# A minibinder against a bacterial racemase

The starting design is a helical minibinder of 83 residues, set against a bacterial protein of the aspartate/glutamate racemase family.

Starting design: SITKAILEFFKRHFPDLGDEFAEAVEFVEETDNEELLEAFAKFAEFFEFYRDDDDFPDEKVRKVMRRRARRLLNLVEKYKKRA

Target: MLISGLNKKARSITKVGLLGTKFTMEQDFYKKRLLVEHNIETIIPEPDDIDTIHKIIFKELVFGTIKEESKKAYLRIIDKLMIRGAQGVILGCTEIPLLINEENCMVPVFDTTYLHEEQAVKLALK

The binder's third helix lies across the target's Phe23 and Phe58, with polar contacts to nearby Thr21, Thr24 and Tyr30. Its fourth helix covers the target's Phe63 and reaches Glu95. All structures and outcomes here come from computation, and none from experiment. Each design is compared with the current lead, the best so far, which at first is the starting design.

## The aromatic patch and its polar edge

Binder Lys60, on the fourth helix, rests against the target's Phe63. What does p.Lys60Thr do?

Prediction: The modelled interaction gets much weaker, and no reliable pose emerges. Lysine can lay its long chain along a ring while keeping its charge in water, and threonine is probably too short to do the same.

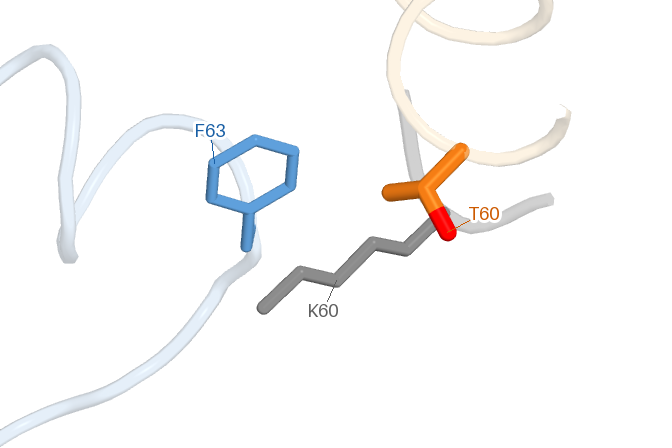
The p.Lys60Thr site beside target Phe63, with the old side chain gray, the new one orange and target residues blue. Throughout, dashed lines are the polar contacts of just the one model drawn; a bond that most other predictions lack is treated as absent in the text.

Binder Glu45 hydrogen-bonds to the target's Thr21 and the backbone of Lys22 and Phe23, and packs against Phe23, His54 and Phe58. How does p.Glu45Phe fare among these rings?

Prediction: It is a far poorer predicted binder, with no dependable placement. Phenylalanine cannot accept hydrogen bonds, which seem to matter more here than added hydrophobic surface.

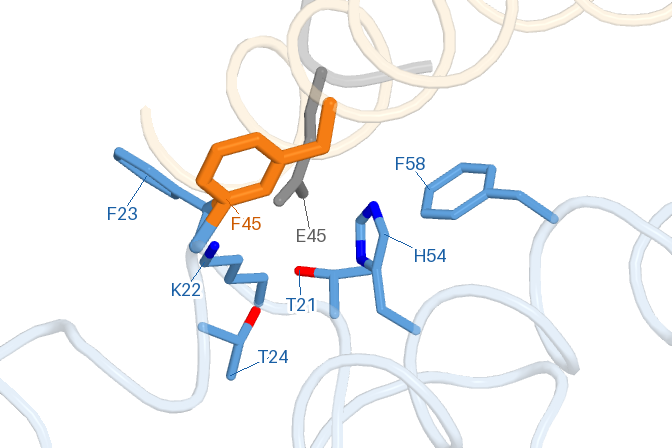
The p.Glu45Phe site with target Thr21, Lys22, Phe23, His54 and Phe58.

Back at binder Lys60, what happens when p.Lys60Tyr offers the target's Phe63 an aromatic neighbor?

Prediction: The calculation strongly disfavors it and leaves the pose uncertain. With threonine's result, this suggests that the position needs flexibility, positive charge or both.

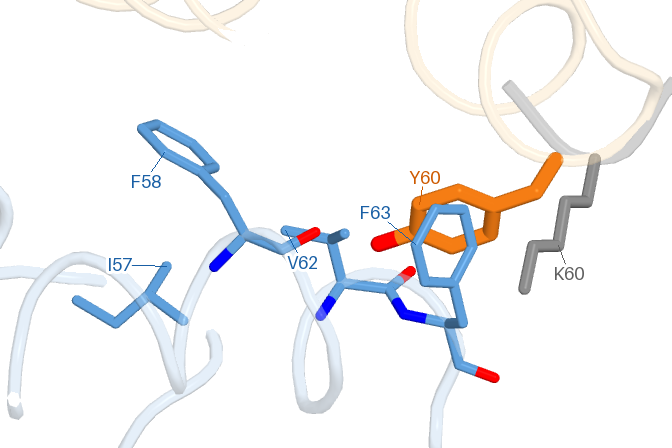
The p.Lys60Tyr variant laid onto the earlier pose, near target Phe58, Val62 and Phe63.

Can a small hydrophobic side chain, through p.Glu45Val, replace the glutamate that bonds to the target's Thr21 and nearby backbone?

Prediction: This design underperforms badly in silico and finds no convincing pose. Large and small nonpolar replacements fare alike, which points to the missing carboxylate.

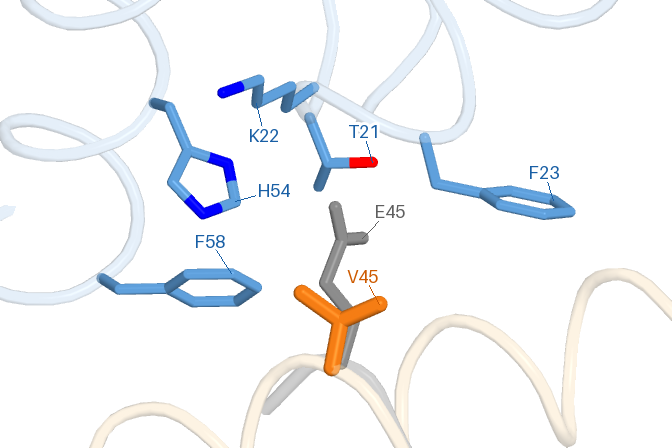
The p.Glu45Val variant laid onto the earlier pose, among target Thr21, Lys22, Phe23, His54 and Phe58.

Binder Tyr50 hydrogen-bonds to the backbone of the target's Phe58 and leans on Phe58 and Phe63. What follows from p.Tyr50Asp?

Prediction: The modelled interaction weakens sharply, without a trustworthy pose. Aspartate is much shorter and cannot donate a hydrogen bond to a backbone carbonyl, as tyrosine presumably does.

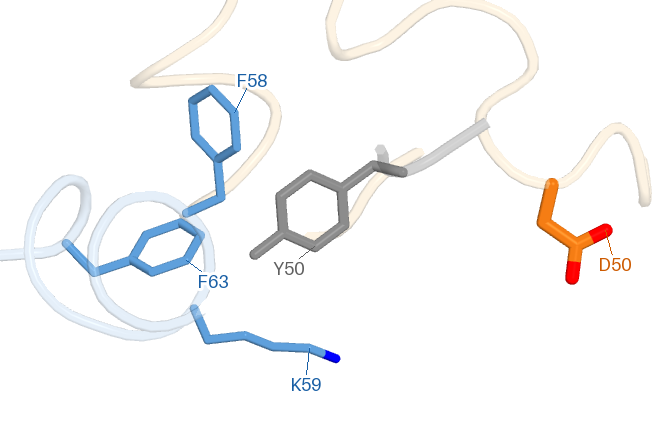
The p.Tyr50Asp variant laid onto the earlier pose, near target Phe58, Lys59 and Phe63.

How does p.Lys60Arg change the design, at the binder lysine lying on the target's Phe63?

Prediction: It is a better predicted binder and becomes the current lead. Arg60 still packs against Phe63. Arginine retains the length, flexibility and charge that threonine and tyrosine lack, though the contacts do not show why it should beat lysine.

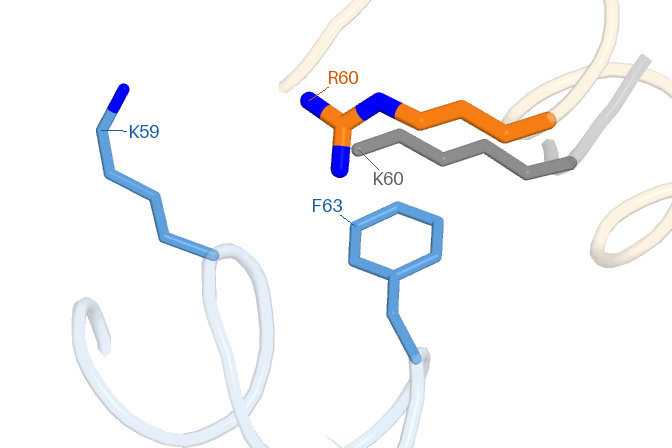
The p.Lys60Arg site with target Lys59 and Phe63.

## Along the third helix

Binder Glu34, near the start of this helix, touches the target's Phe29 and forms a salt bridge with its Arg33. What is the effect of p.Glu34Pro?

Prediction: The modelled interaction gets stronger, and Pro34 joins the current lead. The salt bridge goes, but the Phe29 contact stays. Binder Glu38 picks up packing against target Phe23 and a hydrogen bond to Thr24, while binder Val64 meets target Val62. Proline often suits a helix's first turn and may help seat this one.

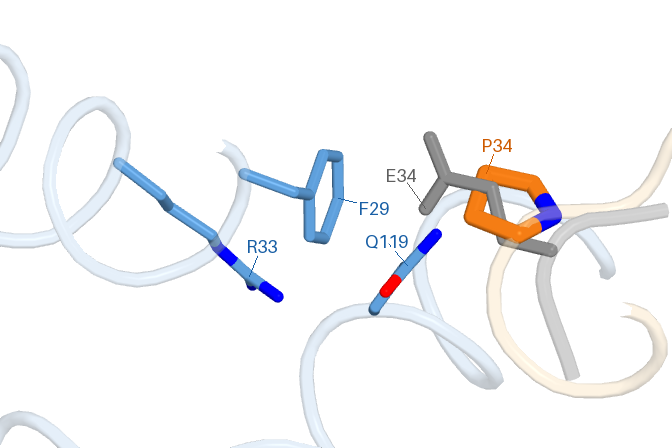
The p.Glu34Pro site with target Phe29, Arg33 and Gln119.

Binder Tyr50 now touches the target's Phe63 and still bonds to the Phe58 backbone. Is leucine, in p.Tyr50Leu, an adequate substitute?

Prediction: The design is heavily disfavored by the calculation, and its placement is unreliable. Hydrophobic character alone appears insufficient, since leucine supplies neither the ring nor the hydroxyl.

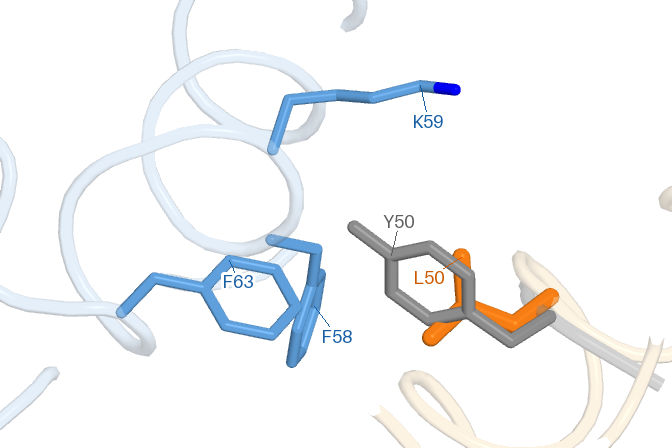
The p.Tyr50Leu site with target Phe58, Lys59 and Phe63.

Binder Lys42 hydrogen-bonds to the target's Thr24 and Gly92 backbone, while binder Val61, on the fourth helix, only grazes target Phe63. What do p.Lys42Glu and p.Val61Thr do together?

Prediction: The pair outperforms the current lead in silico, and both are carried forward. Glu42 packs against target Thr21, and Thr61 settles against Phe63. Yet the lysine's hydrogen bonds are gone, Glu42 sits near the like charge of target Glu95, and binder Glu38 leaves target Phe23. The contacts do not clearly explain the gain, and neither mutation can be credited alone.

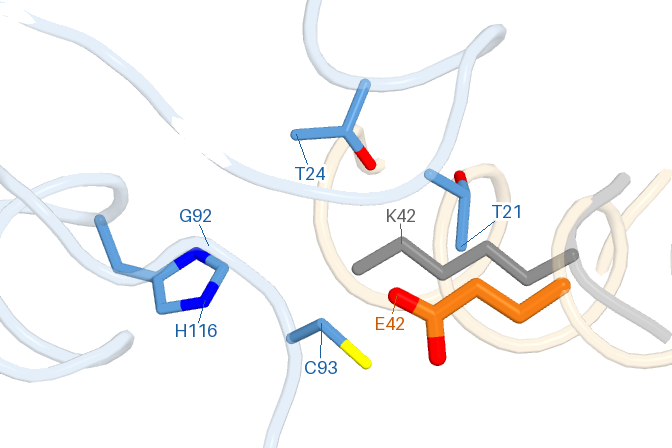
The p.Lys42Glu site with target Thr21, Thr24, Gly92, Cys93 and His116.

## Around Phe58, Phe63 and Glu95 of the target

The mutation p.Tyr50Phe removes only the hydroxyl from the binder residue that touches target Phe63 and bonds to the Phe58 backbone. How much does that matter?

Prediction: The result is a much poorer predicted binder. Phe50 packs against both Phe58 and Phe63, but the hydrogen bond is lost. Aspartate, leucine and phenylalanine all lack tyrosine's long-reaching hydroxyl, making that bond the likeliest common explanation.

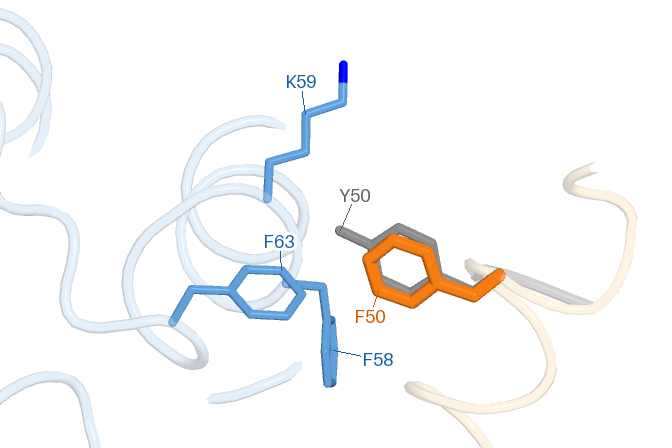
The p.Tyr50Phe site with target Phe58, Lys59 and Phe63.

Binder Phe46 nestles against the target's Phe58, Val62 and Phe63. What does the larger ring of p.Phe46Trp bring?

Prediction: The modelled interaction becomes far weaker, and the pose is in doubt. Phenylalanine may already fill this space, leaving no room for an indole.

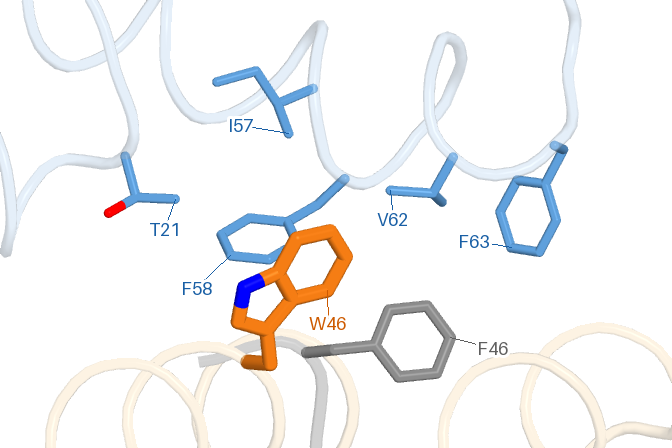
The p.Phe46Trp site with target Ile57, Phe58, Val62 and Phe63.

Binder Arg60 lies on the target's Phe63. With the other accepted mutations in place, what does the reversal p.Arg60Lys do?

Prediction: The two designs are about level in silico, so Arg60 stays. Lysine keeps the Phe63 contact. Arginine's earlier advantage does not show in this background, and either long, positive side chain seems to serve.

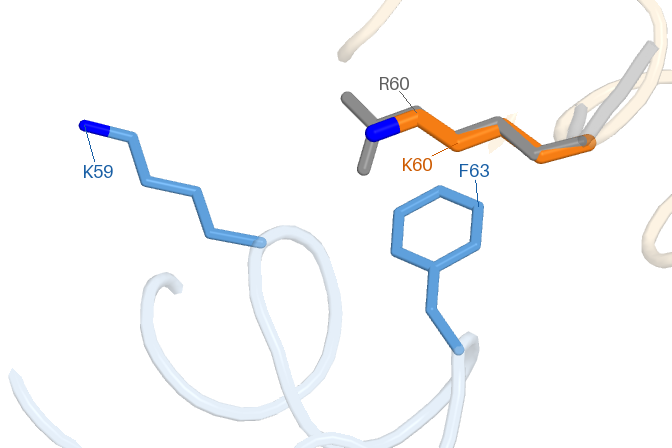
The p.Arg60Lys site with target Lys59 and Phe63.

Binder Arg68 forms a salt bridge with the target's Glu95. What comes of p.Arg68Asn?

Prediction: The modelled interaction is essentially unchanged, and the current lead keeps Arg68. Asn68 makes no lasting contact with the target, so the bridge apparently adds little, as is common where water competes for the charges.

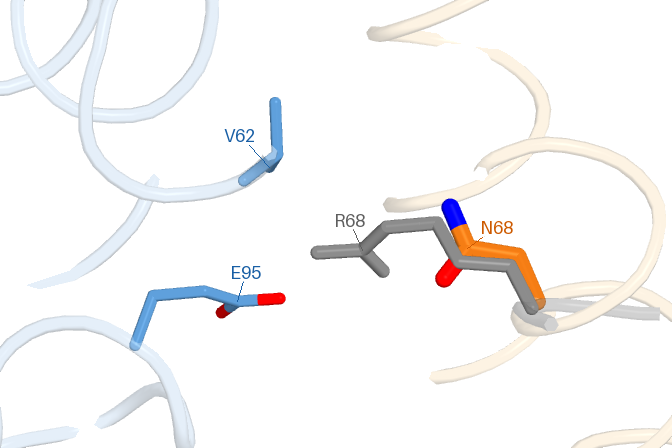
The p.Arg68Asn site with target Val62 and Glu95.

## Around Thr21, Phe23 and Thr24 of the target

In the current lead, binder Glu45 bonds to the target's Thr21 and Phe23 backbone and packs against Thr21, Phe23, His54 and Phe58. How does p.Glu45Phe behave in this setting?

Prediction: Again it underperforms by a wide margin in silico, with no credible pose. The need for a hydrogen-bond acceptor seems to persist despite the changes elsewhere.

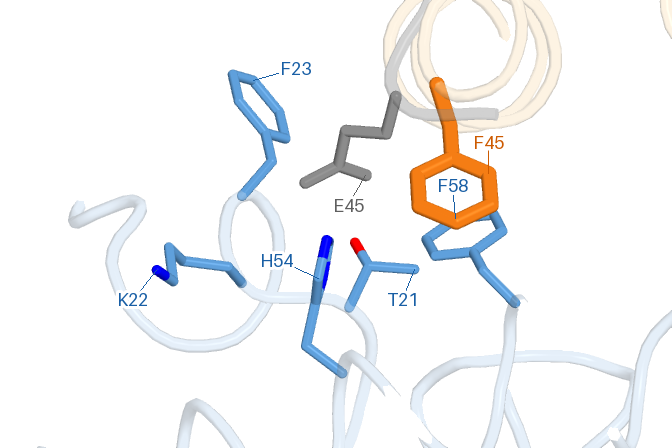
The p.Glu45Phe variant laid onto the earlier pose, among target Thr21, Lys22, Phe23, His54 and Phe58.

Binder Ala41 touches the target's Phe23, whereas binder Asp55 sits in a loop without steady target contact. What happens with p.Ala41Gly and p.Asp55Gly together?

Prediction: The calculation strongly disfavors the pair. Neither glycine holds a contact with the target. Losing alanine's methyl group and loosening the helix could explain this, but the loop mutation may also contribute.

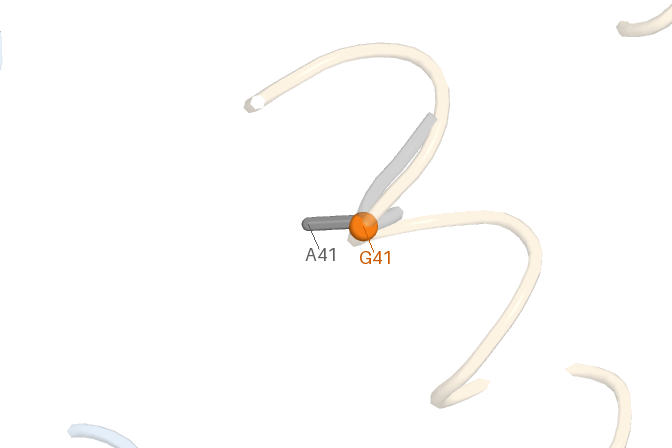
The p.Ala41Gly site, with the old binder laid onto the new pose and no target residue close enough to draw.

Binder Glu38 hydrogen-bonds to the target's Thr24 and Tyr30 and packs against Thr24. What does swapping acid for amide, p.Glu38Gln, do?

Prediction: This design is favored by the calculation and becomes the current lead. Gln38 keeps those hydrogen bonds and adds others to target His116 and the Gly92 backbone. An amide donates as well as accepts, which probably suits this mixed set of partners.

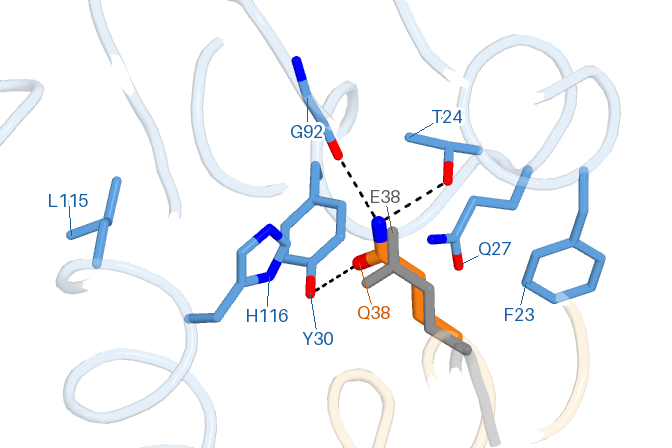
The p.Glu38Gln site with target Thr24, Tyr30, Gly92 and His116.

Binder Glu42 rests on the target's Thr21, not far from its Glu95. How does reversing the charge with p.Glu42Arg turn out?

Prediction: It is a far poorer predicted binder. Arg42 gains a salt bridge with target Glu95 and a hydrogen bond to Thr94, but the pose shifts. Although binder Glu45 gains packing on target Thr21, binder Pro34, Glu35 and Gln38 lose contacts with target Phe29, His116 and Thr24, respectively. Arginine, bulkier than lysine or glutamate, may reach its new partners only by displacing the helix.

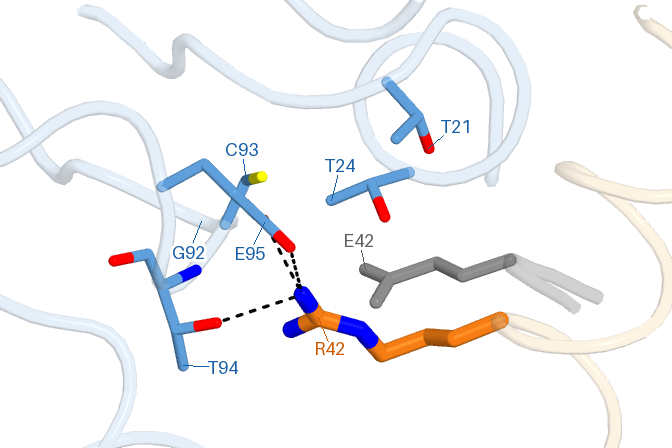
The p.Glu42Arg site with target Thr21, Thr24, Thr94 and Glu95.

## The interface as a whole

The best design carries p.Glu34Pro, p.Glu38Gln, p.Lys42Glu, p.Lys60Arg and p.Val61Thr. It is a far better predicted binder than the starting design, and its interface is modelled with confidence.

Final design: SITKAILEFFKRHFPDLGDEFAEAVEFVEETDNPELLQAFAEFAEFFEFYRDDDDFPDERTRKVMRRRARRLLNLVEKYKKRA

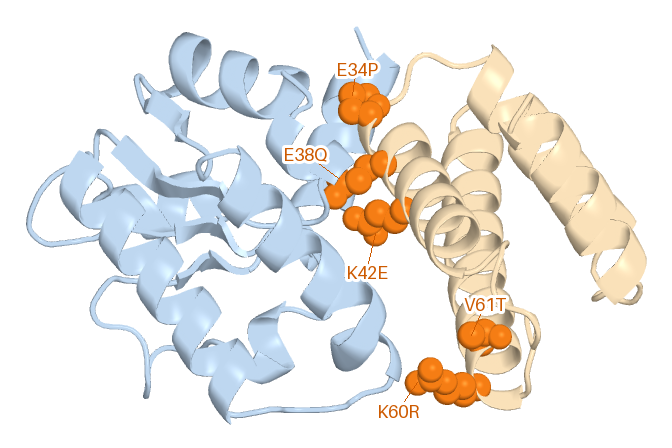
The final complex, with the target pale blue, the binder pale orange and side chains that differ from the start as orange spheres.

The predictions favor a binder that covers the target's aromatic patch while satisfying the polar groups beside it. Binder Glu45 supplies a carboxylate for target Thr21 and the Phe23 backbone, and binder Tyr50 a hydroxyl for the Phe58 backbone. At binder position 46, phenylalanine fits against the target's Phe58, Val62 and Phe63, while position 60 prefers a long, positive side chain over Phe63. Binder Phe49 and Val64 extend the packing, though neither is tested.

Toward the start of the third helix, the calculation favors proline at binder position 34 and an amide at 38. Binder Glu42 and Thr61 are supported only as a pair, and Ala41 is safest retained.

The predictions argue against nonpolar residues at binder position 45, losing the hydroxyl at 50, tryptophan at 46, threonine or tyrosine at 60, and arginine at 42. A salt bridge to the target's Glu95 appears dispensable, and not worth disturbing the pose to gain.